The target is a bacterial HicB-like antitoxin of toxin-antitoxin system domain-containing protein.

Target sequence: MSESQYEMIIYWDKTDNIYIADVPELPGCIAHGKSKKEALENAEKAVALWLKTAKEDGIQIPEPKGRLMYA

Starting antibody Fv: VH: QVQLVQSGAEVKKPGASVKVSCKASGYTFTDHPIHWVRQAPGQGLEWMGWIMPRNGLKNYAQKVQGRVTMTADTSTSTAYMDLRSLRSDDTAVYYCAREYRRQILDVWGQGTTVTVSS VL: DIVMTQTPLSLSVTPGQPASISCKSSQSQEHDFVLVRRYWYLQKPGQPPQLLIYEVSNRASGVPDRFSGSGSGTDFTLKISRVEAEDVGIYYCMQSLQLHATFGQGTKVEIK

Co-folded model of the target and the binder:
Amino acid sequence: MSESQYEMIIYWDKTDNIYIADVPELPGCIAHGKSKKEALENAEKAVALWLKTAKEDGIQIPEPKGRLMYA
Amino acid sequence: QVQLVQSGAEVKKPGASVKVSCKASGYTFTDHPIHWVRQAPGQGLEWMGWIMPRNGLKNYAQKVQGRVTMTADTSTSTAYMDLRSLRSDDTAVYYCAREYRRQILDVWGQGTTVTVSS
Amino acid sequence: DIVMTQTPLSLSVTPGQPASISCKSSQSQEHDFVLVRRYWYLQKPGQPPQLLIYEVSNRASGVPDRFSGSGSGTDFTLKISRVEAEDVGIYYCMQSLQLHATFGQGTKVEIK
């Protein structure tokens, strides 16, 4: 399983004053942290959980597409 | 303005199937998941699943897994929920809802009543 | 399976008085690296549900400031500082965790 091949977007969230790591290719896969590094590390864990849950539930796992190119 | 308009009421016998439609307008249909939520008479809301119209990615609630199919037709901006092998406890109002972002369900359809009776 | 428990299930309020609804998730915090989202919906009589509060404490567009949300961990709360006649209906909490969403069983709010 290639958890690191999905695009990750890390940004500051003003509402909760935290860094968010969003994985747009995996809907609902969102992590957070007090730093960009922590958010990234947590995103790797969140991707692993997402993929495990998807397998258990029989959900089609999307292929990583690299950088998302369309709106 | 964002709007979801659902198909009309259905009456079905046990063992049949039902397909409810949800036509979206006022936004870019392919940018937002559509969720399905049902409500049996006198009961609370029960989440059924979602579909992402852009790529057909979907997830279903465990209780309906194996009996439900969610699809989206991007050419008509219409989402569908097909529930098979109907039972009397599938009698409910079925809602579609748009996920704006991060699972915020901000716009809901008017509901479709499905009655399953002998 | 995640269970969302609301208390109370029914609430009868004198107009102008405060109301508070609690929601508790059965899921533990063993996945604290995942951002768990919490929401409140109101279903007025004869209407589909409508969003009141998203992401714990943010009011949806057009929602009066007498509504407020708060909470952390598995517990979160909706407060209405002064209940009005238009606030009657059934209030649902919702939690989403990655691929799944779960509603609470609902709290019916009435004016007495």

All structures and outcomes described here are computed predictions, and none has been checked by experiment.

## Round 1: L:F33K

L:F33K replaces an aromatic ring in CDR-L1 with a charged side chain (H: and L: mark the antibody's heavy and light chains, target residues have no prefix, and each chain is numbered sequentially). The starting antibody cannot be placed reliably on the target, so the contacts of L:Phe33 are unknown. If we introduce this mutation, we can expect looser binding. The variant cannot be placed either, leaving the loss unexplained. The starting design remains the parent sequence, the best so far and the base for each new round.

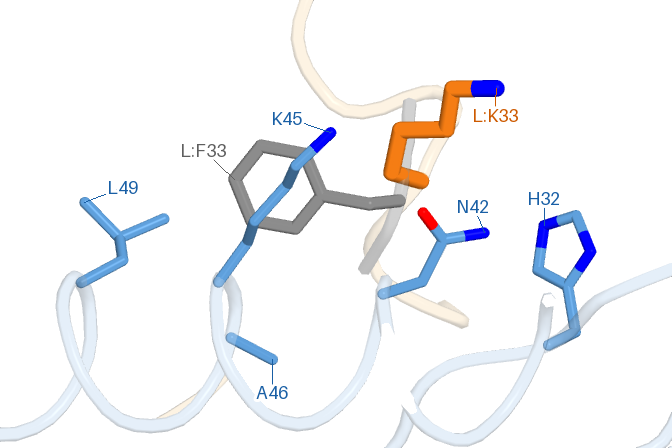
L:F33K near Asn42, Lys45 and Ala46, with the old side chain in gray, the new one in orange and target residues in blue. Dashes in these pictures mark polar contacts in a single prediction; the discussion ignores those that don't recur across predictions.

## Round 2: H:R54I, L:Q98F, L:L99F

H:R54I removes a charge from CDR-H2, while L:Q98F and L:L99F add rings to CDR-L3. The old contacts are again unknown. In silico, these mutations should leave affinity about the same. The added hydrophobic surface yields no clear binding mode, and they are dropped.

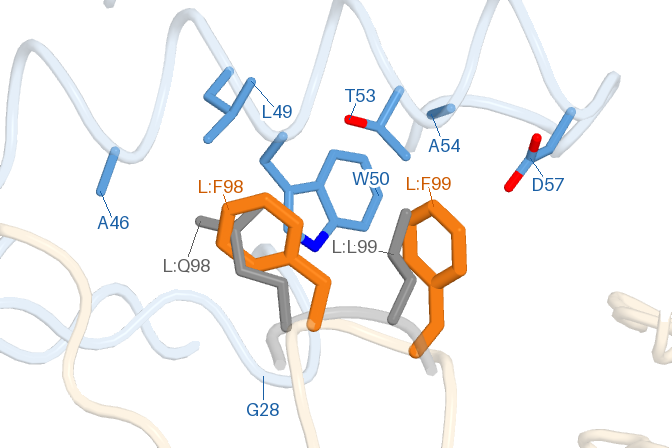
L:Q98F and L:L99F near Leu49, Trp50, Thr53 and Ala54.

## Round 3: L:H31E, L:Q98Y

L:H31E puts an acid in CDR-L1 and L:Q98Y a tyrosine in CDR-L3. With this pair, the predicted association seems to deteriorate. There are no trustworthy contacts to say why, and neither is kept.

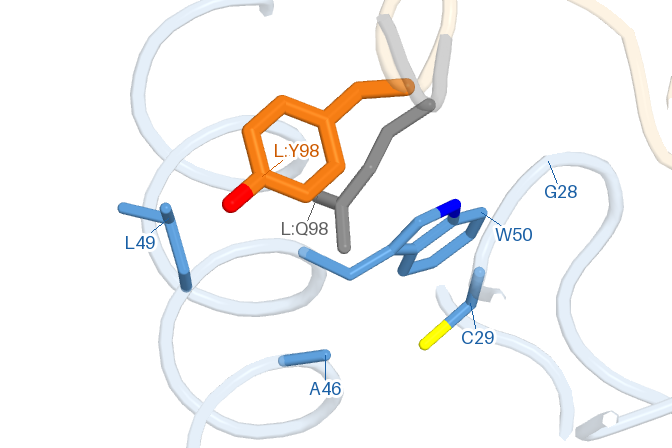
L:Q98Y near Gly28, Ala46, Leu49 and Trp50.

## Round 4: L:V34L, L:L35F

L:V34L and L:L35F enlarge neighboring hydrophobic residues in CDR-L1 whose partners are so far undefined. Binding-wise, the variant is predicted to be greatly improved, and it becomes the parent sequence.

The antibody now has a well-defined position. L:Phe35 rests against Ile20, Ile30 and His32 on the target's strands, while L:Leu34 grazes Ile30, His32, Ala46 and Leu49. A broad ring probably covers this largely nonpolar patch well, though the two mutations' contributions cannot be separated.

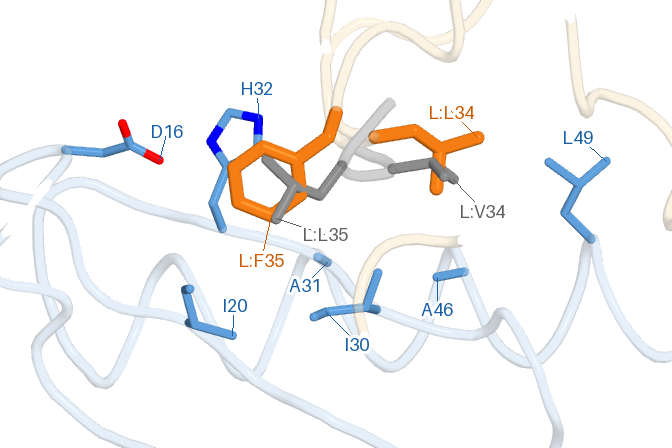
L:V34L and L:L35F near Ile20, Ile30, His32, Ala46 and Leu49.

## Round 5: H:M52H, L:F35P, L:H100R

H:M52H changes a residue lying against Pro27, L:F35P removes the ring from the strand patch, and L:H100R replaces a histidine that just reaches Asp57. If we introduce all three, the model shows looser binding, so they are discarded.

H:His52 keeps Pro27 and hydrogen-bonds to the Pro24 backbone, and L:Arg100 forms a salt bridge with Asp57. However, L:Pro35 no longer reaches Ile20, and H:Asn59 loses its hydrogen bond to Asp57. These losses may outweigh the new polar contacts.

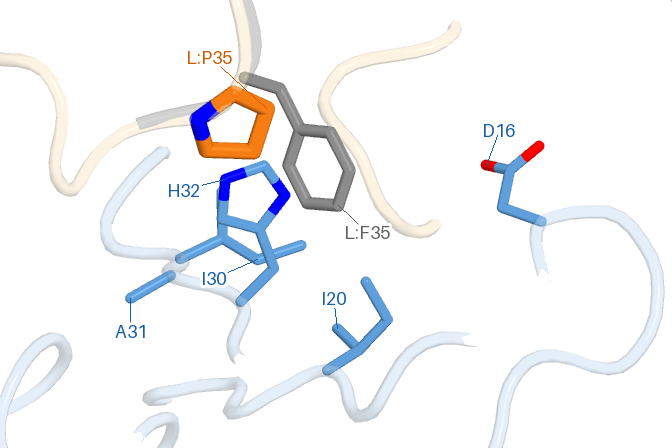
L:F35P near Ile20, Ile30 and His32.

## Round 6: H:D31A, L:R37S, L:N58R

H:D31A alters a residue with no stable contact, L:R37S shortens an arginine hydrogen-bonded to the Gly28 backbone, and L:N58R replaces an asparagine that brushes Asp16. In silico, the set should sharply lower affinity, and it is not kept.

H:Ala31 and L:Ser37 make no lasting contact, and L:Arg58 merely skims Thr15. Despite new contacts at Ala46 and Leu49, H:Gln103 leaves Gly28 and H:Asn59 loses its bond to Asp57. Releasing Gly28 is a plausible cause.

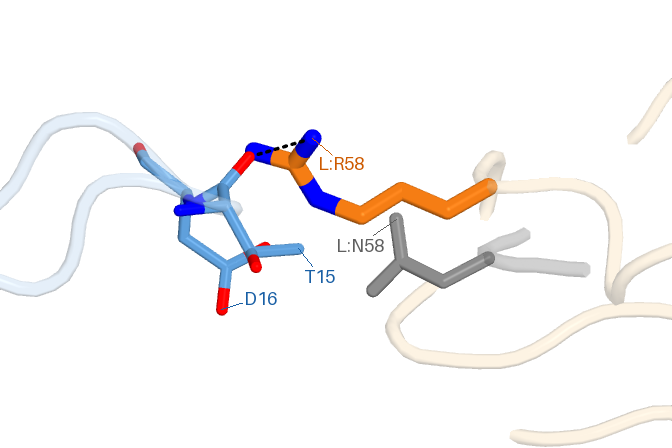
L:N58R near Thr15 and Asp16.

## Round 7: H:M52D, L:L34V, L:L99I

H:M52D puts an acid where methionine meets Pro27, and L:L34V restores valine at a lightly contacting position. L:L99I reshapes a leucine nestled among Trp50, Thr53, Ala54 and Ile59. With these mutations, the modelled association seems to deteriorate badly, and the parent sequence stands. The variant has no reliable placement, so contacts cannot identify the cause.

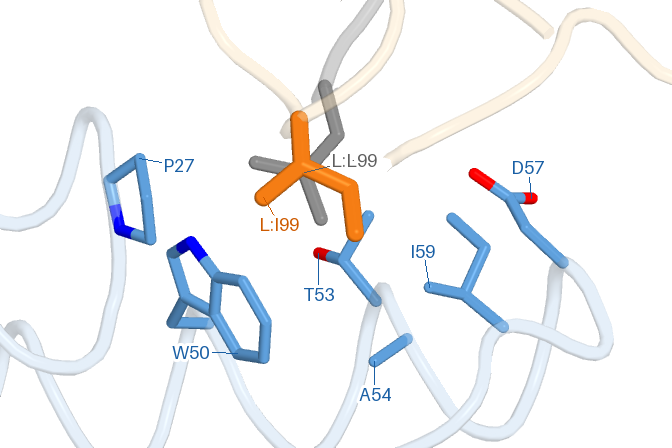
L:L99I near Trp50, Thr53, Ala54 and Ile59.

## Round 8: L:R37H, L:H100N

L:R37H replaces the arginine bonded to Gly28, and L:H100N the histidine at the edge of Asp57. Binding-wise, the variant is predicted to be severely impaired and is dropped. Its position becomes uncertain. Histidine may be too short to reach Gly28, but L:H100N could also contribute.

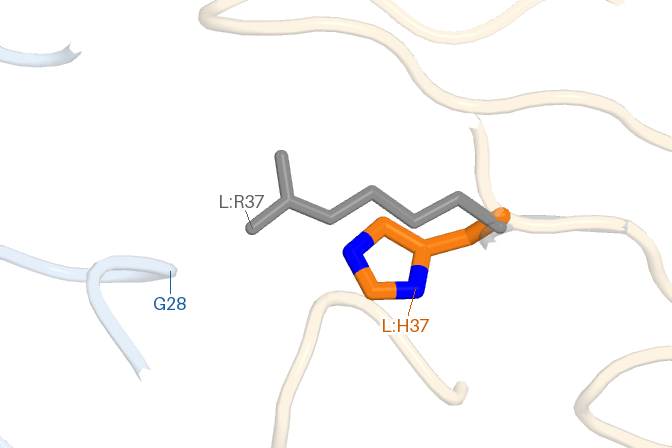
L:R37H near Gly28, with the variant laid onto the parent's pose.

## Round 9: H:L57A

H:L57A trims a CDR-H2 leucine that lies against Trp50, Gln60 and Pro62. If we introduce it, we can expect much looser binding, so leucine stays.

H:Ala57 retains Gln60 and Pro62 but misses Trp50, and the antibody shifts. H:Trp50 now meets the target's Trp50 and CDR-L1 gains contacts, but H:Met52 leaves Pro27, H:Asn59 loses its bond to Asp57, and H:Arg102 its salt bridge with Asp13. In this sequence, leucine seems to help hold the heavy chain in place.

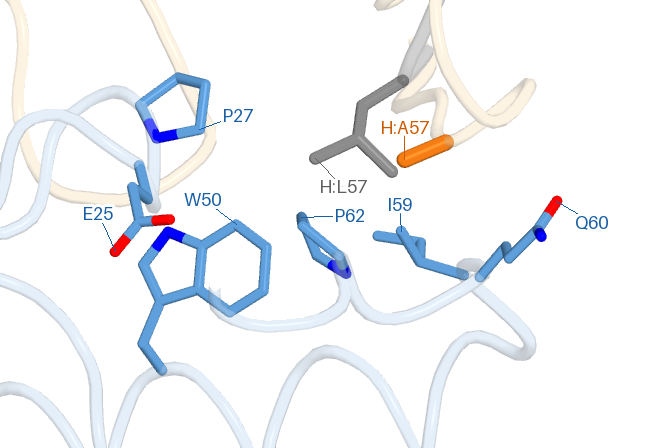
H:L57A near Pro27, Trp50, Gln60 and Pro62.

## Round 10: L:Y54F

L:Y54F removes the hydroxyl from a framework tyrosine that lightly touches Thr15. In silico, this should lower affinity, and it is not adopted. L:Phe54 has no consistent contact, L:Phe33 gains a backbone hydrogen bond with His32, and H:Asn59 loses its bond to Asp57. These small changes do not clearly explain the result.

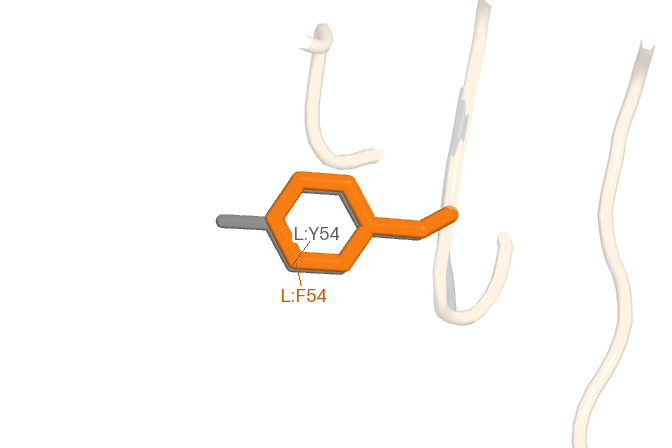
L:Y54F with the parent laid onto the new pose, and no target residue close enough to draw.

## Round 11: L:L34A, L:F35L

L:L34A and L:F35L shrink the pair facing Ile20, Ile30 and His32. With both, the computed association seems to deteriorate greatly, and neither is kept. The defined binding mode disappears, mirroring round 4 and suggesting that this pair needs bulk to seat CDR-L1.

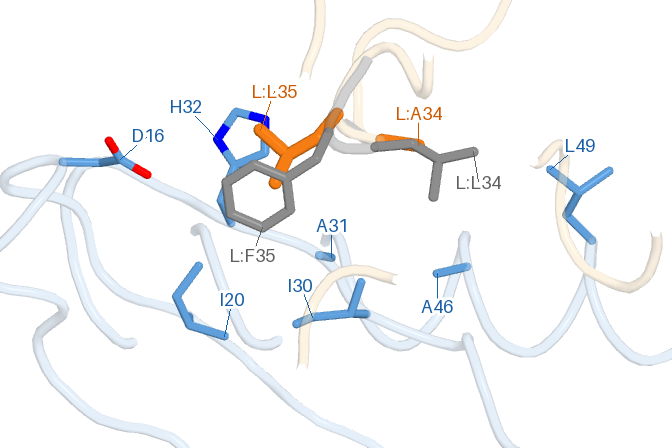
L:L34A and L:F35L near Ile20, Ile30, His32 and Ala46.

## Round 12: L:N58K

L:N58K lengthens the CDR-L2 residue that brushes Asp16 and makes it positive. Binding-wise, the variant is predicted to be improved, and it becomes the parent sequence.

L:Lys58 forms a salt bridge with Asp16, which likely outweighs the lost packing of H:Arg102 against Ile30. Geometry probably matters as well as charge, since arginine here made no such bridge amid the mutations of round 6.

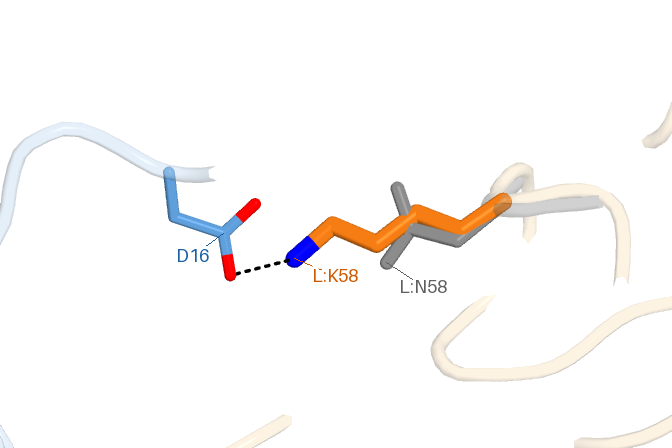
L:N58K near Asp16.

## Round 13: L:K58Y

L:K58Y swaps the lysine paired with Asp16 for a neutral ring. If we introduce it, the model shows far looser binding, so lysine remains.

L:Tyr58 leans on Thr15 and hydrogen-bonds to it, apparently a poor substitute for the salt bridge. Elsewhere, L:Leu99 leaves Ala54, and both H:Asn59 and L:His100 lose the hydrogen bonds they make to Asp57 in the current parent.

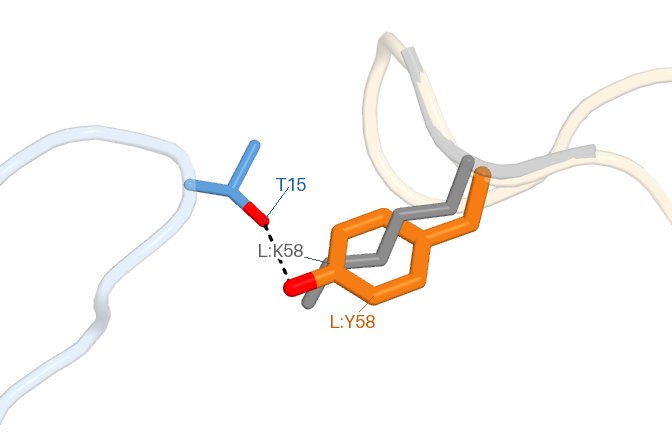
L:K58Y near Thr15, with the parent laid onto the new pose.

## Round 14: L:H31R

L:H31R replaces a histidine resting on Leu49 in the target's helix. In silico, this should lower affinity substantially, and it is discarded. L:Arg31 only grazes Leu49, although L:Gln98 gains contacts along the helix. A compact ring probably suits this nonpolar surface better than a flexible charged chain, which also fits the glutamate variant of round 3.

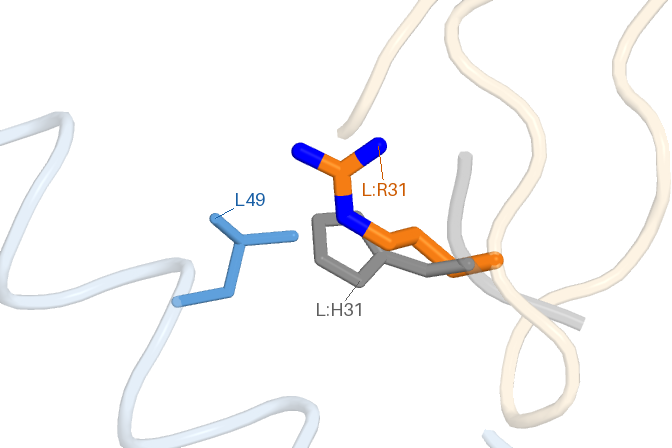
L:H31R near Leu49.

## Round 15: L:R37K, L:H100R

L:R37K and L:H100R replace residues hydrogen-bonded to the Gly28 backbone and to Asp57, respectively. With this pair, the predicted association seems to hold, and the parent sequence is retained.

L:Lys37 scarcely reaches Gly28, while L:Arg100 forms a salt bridge with Asp57. H:Arg102 regains Ile30 and L:Leu99 loses Ala54. The gains and losses may cancel, or both mutations may simply be tolerated.

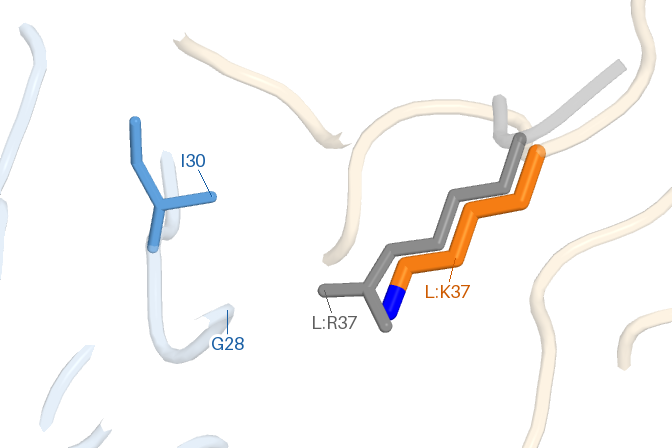
L:R37K near Gly28 and Ile30.

## Round 16: H:H32D, H:M52N, H:L57A

H:H32D changes a residue with no stable contact, and H:M52N the methionine on Pro27. H:L57A trims the leucine now touching Pro27, Trp50, Gln60 and Pro62. Binding-wise, the variant is predicted to be improved, and all three enter the parent sequence.

H:Asn52 keeps Pro27 and hydrogen-bonds to the Pro24 backbone, H:Ala57 retains only Pro62, and H:Asp32 has no steady partner. H:Pro33, H:Trp50 and H:Arg54 settle against Pro27, Trp50 and Pro24, respectively, while H:Asn59 loses its bond to Asp57 and H:Gln103 leaves Gly28.

H:L57A alone was very harmful, so context matters. Smaller residues at both CDR-H2 positions may let the heavy chain fit the target's loop more closely, though no single mutation can take the credit.

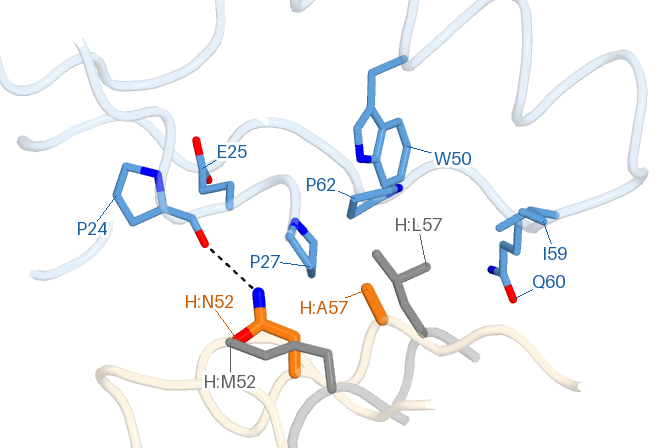
H:M52N and H:L57A near Pro24, Pro27, Trp50 and Pro62.

## Round 17: L:D32I, L:L34V, L:L99Y

L:D32I and L:L34V alter residues that skim His32, and L:L99Y enlarges the leucine among Trp50, Thr53, Ala54 and Ile59. If we introduce them, we can expect much looser binding, and they are dropped.

L:Ile32 still skims His32, L:Val34 no longer reaches Leu49, and L:Phe33 gains a backbone bond with His32. L:Tyr99 lies against Gly28 and Trp50, giving up the rest of leucine's pocket. Tyrosine may be too large there, although the smaller L:Val34 could share the blame.

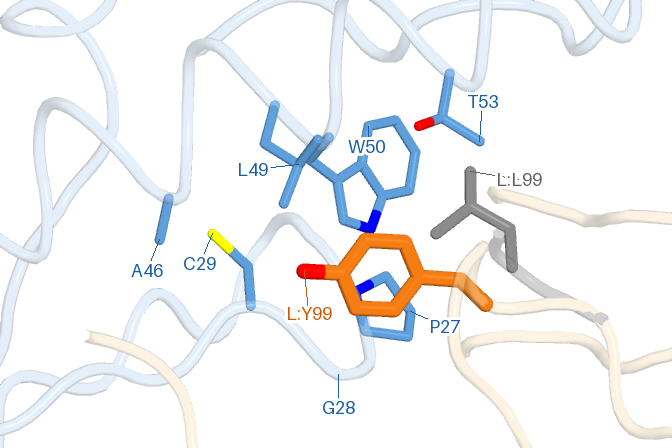
L:L99Y near Gly28, Trp50 and Thr53.

## The resulting design

The best design is that of round 16, predicted to bind far better than the start and with a confidently modelled interface. It carries L:V34L, L:L35F, L:N58K, H:H32D, H:M52N and H:L57A.

Final sequence: VH: QVQLVQSGAEVKKPGASVKVSCKASGYTFTDDPIHWVRQAPGQGLEWMGWINPRNGAKNYAQKVQGRVTMTADTSTSTAYMDLRSLRSDDTAVYYCAREYRRQILDVWGQGTTVTVSS VL: DIVMTQTPLSLSVTPGQPASISCKSSQSQEHDFLFVRRYWYLQKPGQPPQLLIYEVSKRASGVPDRFSGSGSGTDFTLKISRVEAEDVGIYYCMQSLQLHATFGQGTKVEIK

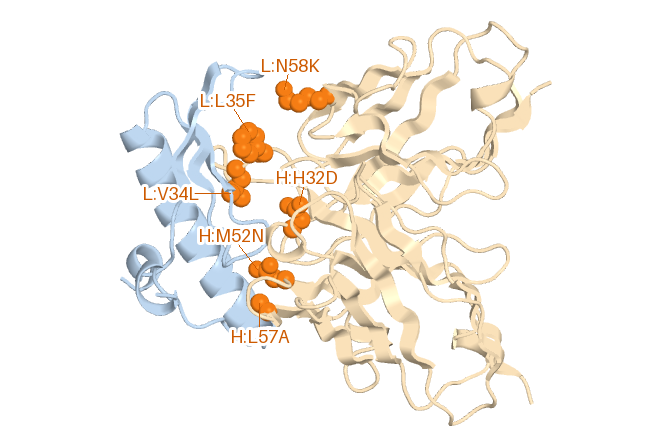
The final complex, with the target in pale blue, the antibody in pale orange and side chains that differ from the start as orange spheres.

The predictions favor a binder that covers the target's nonpolar strands and helix. CDR-L1 does this with the bulky pair L:Leu34 and L:Phe35, the ring spanning Ile18, Ile20, Ile30 and His32, and with L:His31 and L:Phe33 against the helix. A medium-sized aliphatic residue, L:Leu99, suits the pocket by Trp50.

Around this core, they favor positive side chains facing Asp13 and Asp16 (H:Arg102, and L:Lys58 for Asp16), a long basic residue such as L:Arg37 toward Gly28, and a hydrogen-bond donor such as L:His100 by Asp57. At the loop from Pro24 to Pro27, they favor the small polar H:Asn52 in combination with H:Ala57 and H:Asp32.

They argue against shrinking the CDR-L1 pair, putting long charged residues in place of L:His31 or L:Phe33, trading L:Lys58 for tyrosine, removing the L:Tyr54 hydroxyl, or making H:L57A alone. Much shorter residues in place of L:Arg37, and isoleucine or tyrosine in place of L:Leu99, also look unfavorable, though that evidence comes only from combined mutations.